Shaping a nanobody against an Acetobacteraceae toxin

The target is a toxin from Acetobacteraceae, or possibly one domain of it. Its site is mostly helical, mixing hydrophobic and acidic side chains, with a small contribution from a strand. The binder is a 120-residue nanobody, numbered sequentially rather than by an antibody scheme. All structures here, and all verdicts on whether binding rises, falls or holds, are computed rather than measured.

Target sequence: MKQLVFSPAAKNDLLNIWDYGADNFGEDAADRYHDEIMDIMERVAAGVYQGRDASHIRAGYLKYNLRREVAFYRESDDRIEVIRILGGAMDHARHL

Starting binder, the first current lead: QVQLQESGGGSVQAGGSLRLSCVASGSDFVFDIMDWYRQAPGKQRELVAGITSNGRILYGDFVKGRFTISRDNAKNTVYLQMDSLKPEDTAVYYCAARDLALPRSEGLYWGHGTQVTVSS

In CDR3, the binder's Ala101 rests against target Phe6 and Lys11. What does p.Ala101Trp do to predicted binding? It impairs it greatly. Tryptophan keeps Lys11 but loses Phe6, and binder Leu100 leaves target Leu14. The large ring probably displaces the loop.

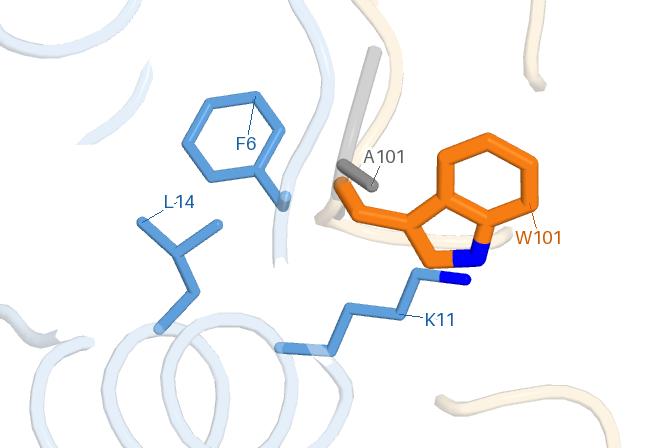
p.Ala101Trp near target Phe6, Lys11 and Leu14, with the old side chain gray, the new one orange and target residues blue. The close-ups each come from a single predicted structure, whose polar contacts are dashed; the discussion ignores those that don't recur across predictions.

Binder Asp32 in CDR1 grazes target Leu15, while Arg56 in CDR2 forms salt bridges with target Asp19 and Asp23. Is p.Asp32Glu + p.Arg56Leu predicted to be better, worse or tied? Worse. Glu32 reaches target Lys11 and Leu15, but Leu56 merely touches Asp19, and binder Arg104 loses its bridge to target Asp35. Lost charge pairing may outweigh the gains.

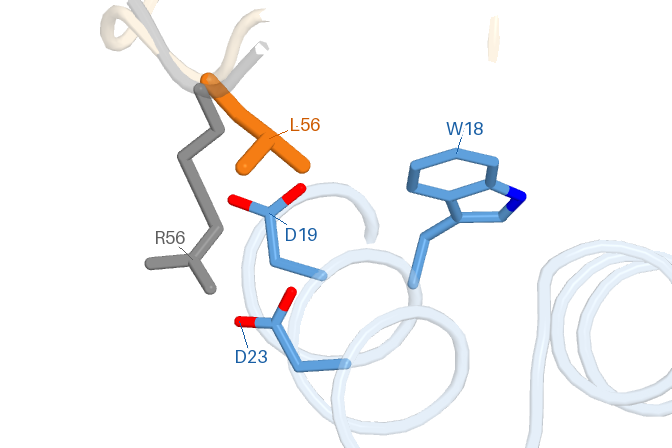
p.Arg56Leu near target Trp18, Asp19 and Asp23.

Binder Phe29 in CDR1 brushes target Lys11, as Asp32 does Leu15. If the current lead acquires p.Phe29Tyr + p.Asp32Arg, which way should binding move? Sharply downward, in the prediction. No reliable pose emerges. Arginine near Lys11 could be repelled, but the two edits cannot be separated.

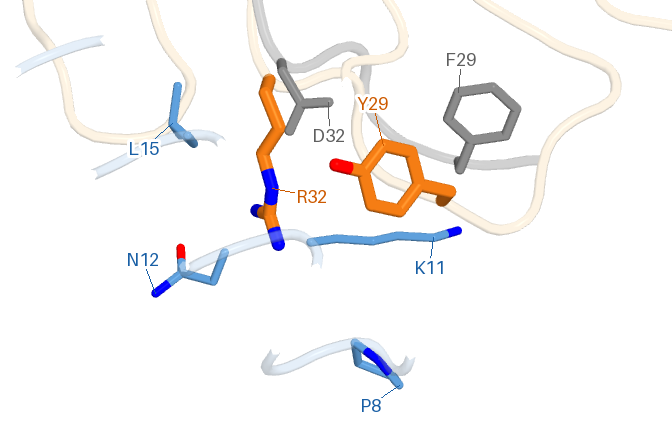
p.Phe29Tyr + p.Asp32Arg near target Pro8, Lys11, Asn12 and Leu15.

Binder Leu100 in CDR3 nestles among target Leu14, Leu15, Trp18 and His34, and its backbone hydrogen-bonds to His34. Arg56 still bridges to Asp19 and Asp23. How does p.Arg56Met + p.Leu100Asn affect modelled binding? It impairs it severely, leaving the pose uncertain. Removing a hydrophobic anchor and a charged partner together is the likely cause.

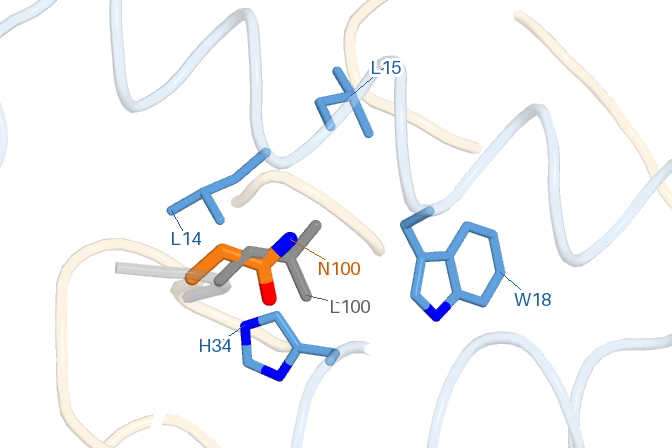
p.Leu100Asn, overlaid on the current lead's pose, near target Leu14, Leu15, Trp18 and His34.

Binder Leu58 in CDR2 lies against target Glu27, and Phe29 skims Lys11. How does p.Phe29Trp + p.Leu58Asn rate in the prediction? A tie. Trp29 finds no lasting contact, while Asn58 hydrogen-bonds to Glu27, apparently an even trade for leucine's packing.

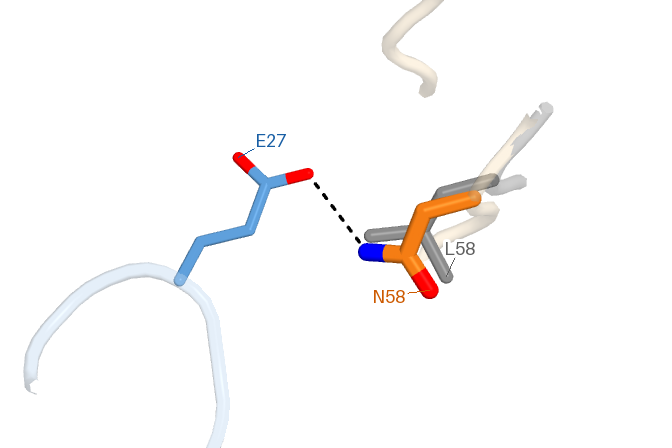
p.Leu58Asn near target Glu27.

With Phe29 at the fringe by target Lys11 and Leu100 in its hydrophobic pocket, where would p.Phe29Tyr + p.Leu100Glu send predicted binding? Far downward. The model settles on no convincing pose. Burying a charge beside target Leu14, Leu15 and Trp18 is probably costly, though Tyr29 may share the blame.

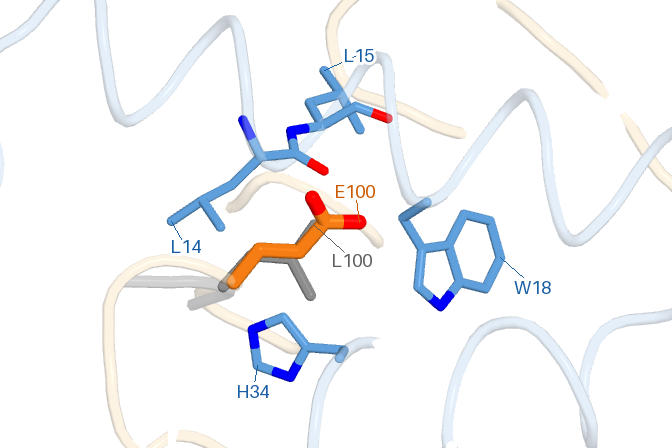
p.Leu100Glu, overlaid on the current lead's pose, near target Leu14, Leu15, Trp18 and His34.

Binder Leu58 offers target Glu27 only nonpolar contact. What does p.Leu58Arg do to computed binding? It improves it. Arginine keeps the packing and adds a salt bridge to Glu27, plausibly supplying the charge that both leucine and asparagine lack. This variant becomes the current lead.

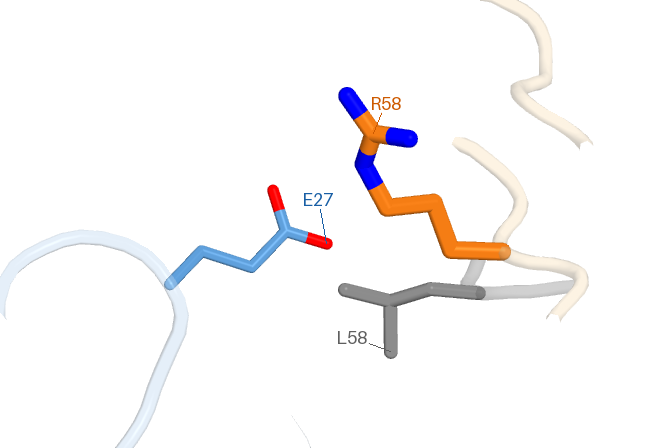
p.Leu58Arg near target Glu27.

In CDR3, binder Arg98 pairs with target Asp31, and Arg104 with target Asp31 and Asp35. Is p.Arg98Lys + p.Arg104Asp modelled as better, worse or level? Worse. Lys98 bridges to Glu27 and Asp31, but Asp104 puts negative charge beside the target's Asp31 and Asp35. That repulsion likely matters, and binder Arg58 and Ala101 also lose some packing.

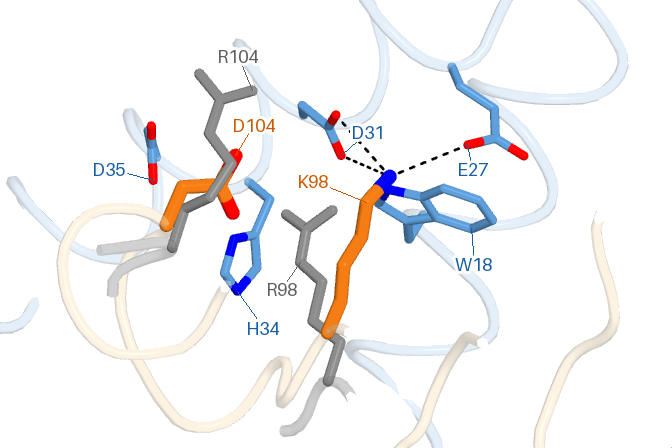
p.Arg98Lys + p.Arg104Asp near target Trp18, Glu27, Asp31, His34 and Asp35.

Binder Ile33 in CDR1 leans on target Trp18. Which way would p.Ile33Phe move binding? Nowhere much, the model suggests. The ring touches both Leu15 and Trp18, and binder Asp32 pairs with target Lys11, but Leu100 loses Trp18. Gains and losses seem to cancel, and isoleucine stays.

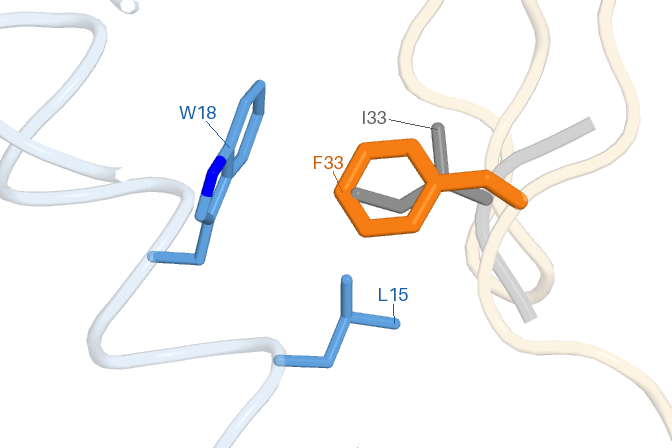
p.Ile33Phe near target Leu15 and Trp18.

In CDR2, binder Ser53 hardly reaches target Leu15, while Asn54 contacts it and hydrogen-bonds to target Asn16 and Asp19. What is the predicted effect of p.Ser53Arg + p.Asn54Gln? It improves binding. Arg53 lies along Leu15 and hydrogen-bonds to target Asn12. Gln54 keeps Leu15 without the old hydrogen bonds, and binder Arg58 gains target Trp18. Broader coverage of the helix may explain this, and both edits join the current lead.

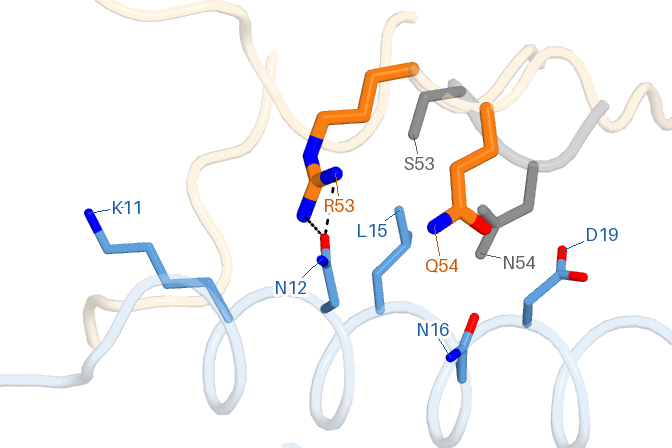
p.Ser53Arg + p.Asn54Gln near target Lys11, Asn12, Leu15, Asn16 and Asp19.

Binder Thr52 in CDR2 sits on target Leu15, which Asp32 only grazes. What is the computed verdict on p.Asp32Glu + p.Thr52Ser? Much worse. Both new residues touch Leu15, and binder Pro103 gains target Met38, so the contacts do not explain the drop.

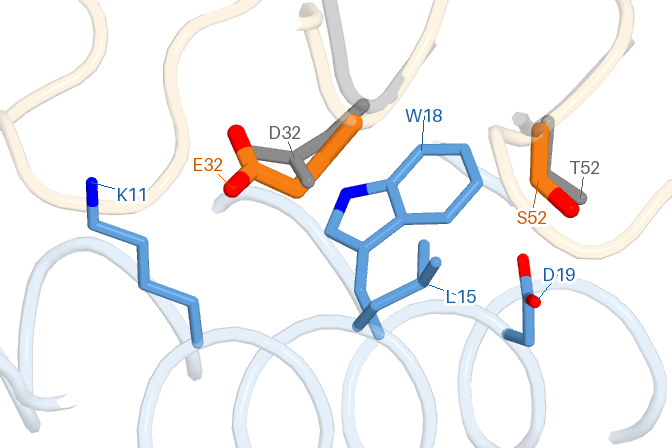
p.Asp32Glu + p.Thr52Ser near target Lys11, Leu15, Trp18 and Asp19.

Suppose the current lead takes p.Asp32Glu alone, at that same light contact with target Leu15. Where is binding expected to go? Downward. Glu32 packs against Leu15, while binder Arg104 swaps its salt bridge to target Asp35 for a backbone hydrogen bond. The previous variant falls further, suggesting that Thr52's methyl group is also useful.

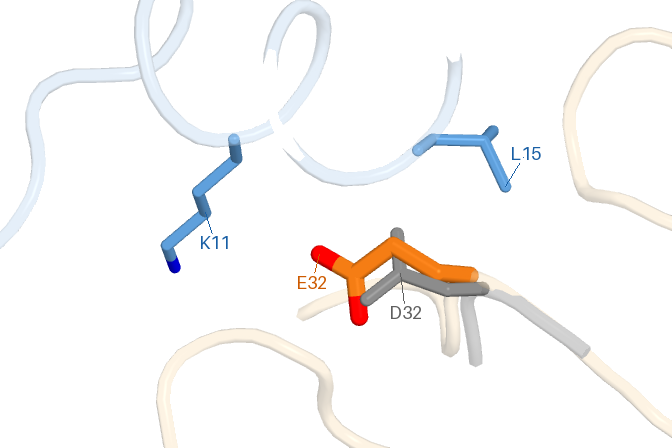
p.Asp32Glu near target Lys11 and Leu15.

Binder Ile33 still rests on target Trp18. With CDR2 now altered, how does p.Ile33Phe affect predicted binding? It has little effect. Phenylalanine keeps Trp18 and binder Ala101 gains target Phe6, but Arg58 leaves Trp18 and Arg56 loses its Asp19 bridge. The ring seems only to redistribute contacts.

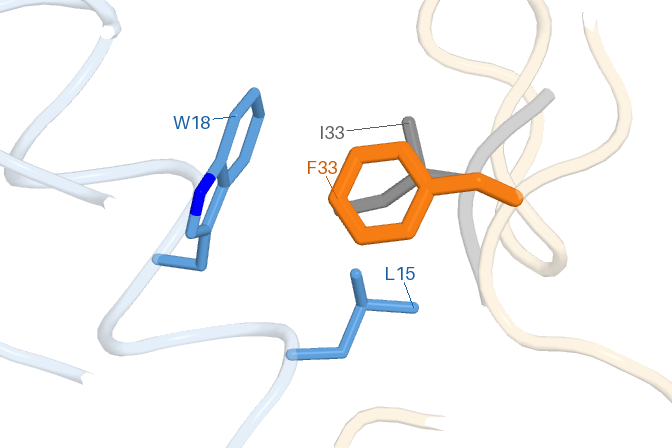
p.Ile33Phe near target Leu15 and Trp18.

Binder Arg58 now spans target Trp18, Ala22 and Glu27, pairing with Asp19 and Glu27, while Leu100 fills its pocket by Trp18 and His34. Does the model call p.Arg58Lys + p.Leu100Tyr better, worse or equal? Far worse, with no dependable pose. Tyrosine may be too bulky for the pocket, and lysine may not match arginine's spread of contacts.

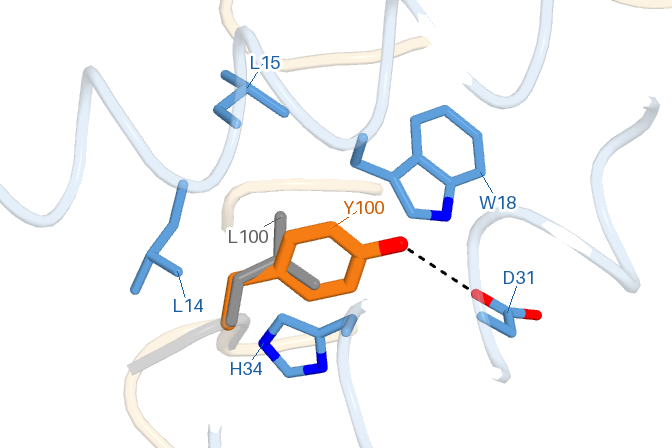
p.Leu100Tyr near target Leu14, Leu15, Trp18, Asp31 and His34.

Binder Asp32 remains at the edge of target Leu15. In which direction would p.Asp32Pro take modelled binding? Downward. Proline packs against Leu15 and nothing else is lost, so contacts give no explanation. It may constrain CDR1 unfavorably.

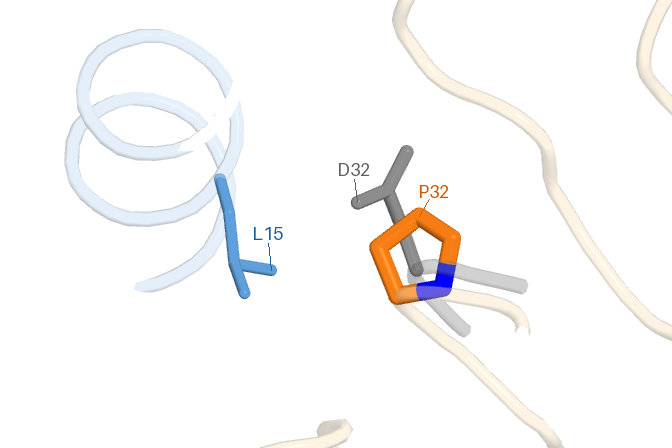
p.Asp32Pro near target Leu15.

Binder Arg104 bridges to target Asp31 and Asp35, and Asp32 skims Leu15. What does p.Asp32Phe + p.Arg104Asn do to expected binding? It impairs it badly. Asn104 hydrogen-bonds to target Asp31, His34 and Asp35, but cannot form salt bridges. Phe32 holds no contact, and although other CDR1 residues reach target Pro8 and Lys11, binder Gln54 leaves Leu15. Neutral hydrogen bonds may be a poor substitute for charge here.

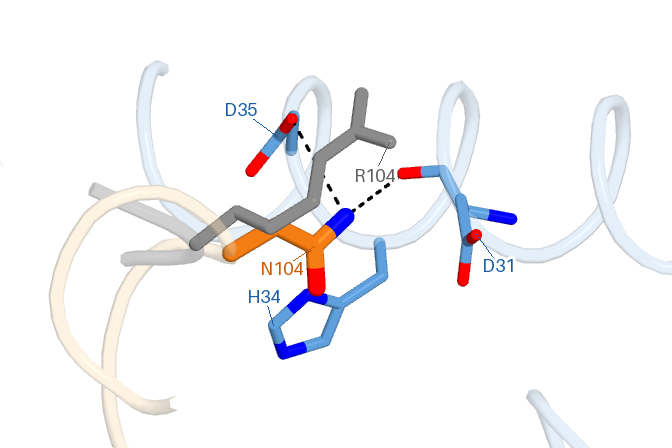
p.Arg104Asn near target Asp31, His34 and Asp35.

Binder Arg98 pairs with target Asp31, while Leu102 in CDR3 only brushes target His34 and Met38. Is p.Arg98Phe + p.Leu102Tyr a predicted gain, loss or tie? A gain. Phe98 packs against His34, Tyr102's backbone hydrogen-bonds to it, and binder Pro103 meets Met38. Arg104 gives up its Asp31 bridge but settles against target Asp35. A closer fit around His34 probably outweighs the lost charge pairs, though neither edit can be credited alone. Both enter the current lead.

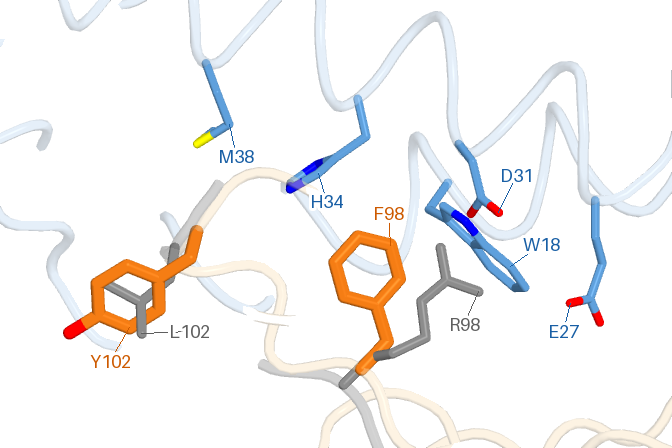
p.Arg98Phe + p.Leu102Tyr near target Trp18, Glu27, Asp31, His34 and Met38.

Binder Thr52 contacts target Leu15, and Phe98 contacts His34. Where would p.Thr52Asp + p.Phe98Asn move computed binding? Steeply downward. Asp52 keeps Leu15 but sits near the like charge of target Asp19, while Asn98 abandons His34 and scarcely reaches Asp31. Repulsion and lost packing probably both contribute.

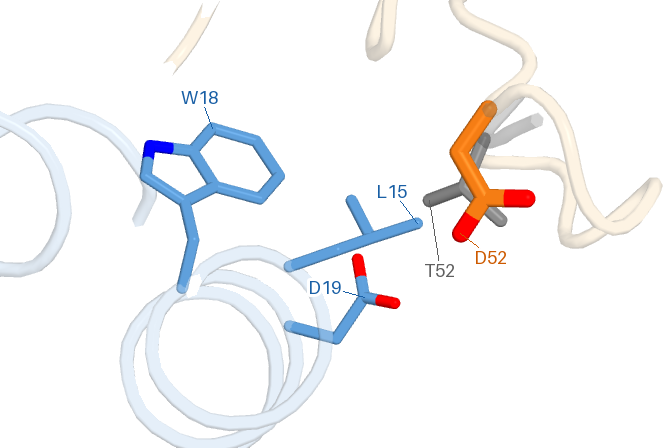
p.Thr52Asp near target Leu15, Trp18 and Asp19.

The best design overall carries p.Ser53Arg + p.Asn54Gln + p.Leu58Arg + p.Arg98Phe + p.Leu102Tyr. It is predicted to bind far better than the start, with a confidently modelled interface.

Final sequence: QVQLQESGGGSVQAGGSLRLSCVASGSDFVFDIMDWYRQAPGKQRELVAGITRQGRIRYGDFVKGRFTISRDNAKNTVYLQMDSLKPEDTAVYYCAAFDLAYPRSEGLYWGHGTQVTVSS

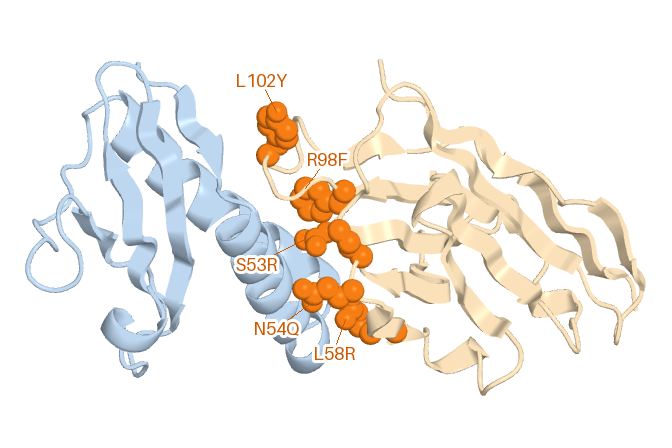
The final complex, with the target pale blue, the binder pale orange and side chains that differ from the start as orange spheres.

What does this target want from a binder? The predictions favor hydrophobic cover for its Leu15, Trp18 and His34, supplied by binder Leu100, Thr52, Ile33 and Phe98, with phenylalanine tolerated at 33. They favor arginines at binder positions 56, 58 and 104, facing the target's acidic Asp19, Asp23, Glu27 and Asp35. Arg53 with Gln54 extends the interface toward target Asn12, and Phe98 with Tyr102 closes around His34, each supported only as a pair. Binder Asp32 is best kept: it pairs with target Lys11 in the final model, and every variant replacing it fares worse.

The predictions argue against bulk at binder position 101 and, from combined edits only, against replacing Leu100, shrinking Thr52, or putting acids at 52 or 104 beside the target's own. Added contacts alone do not ensure better predicted binding.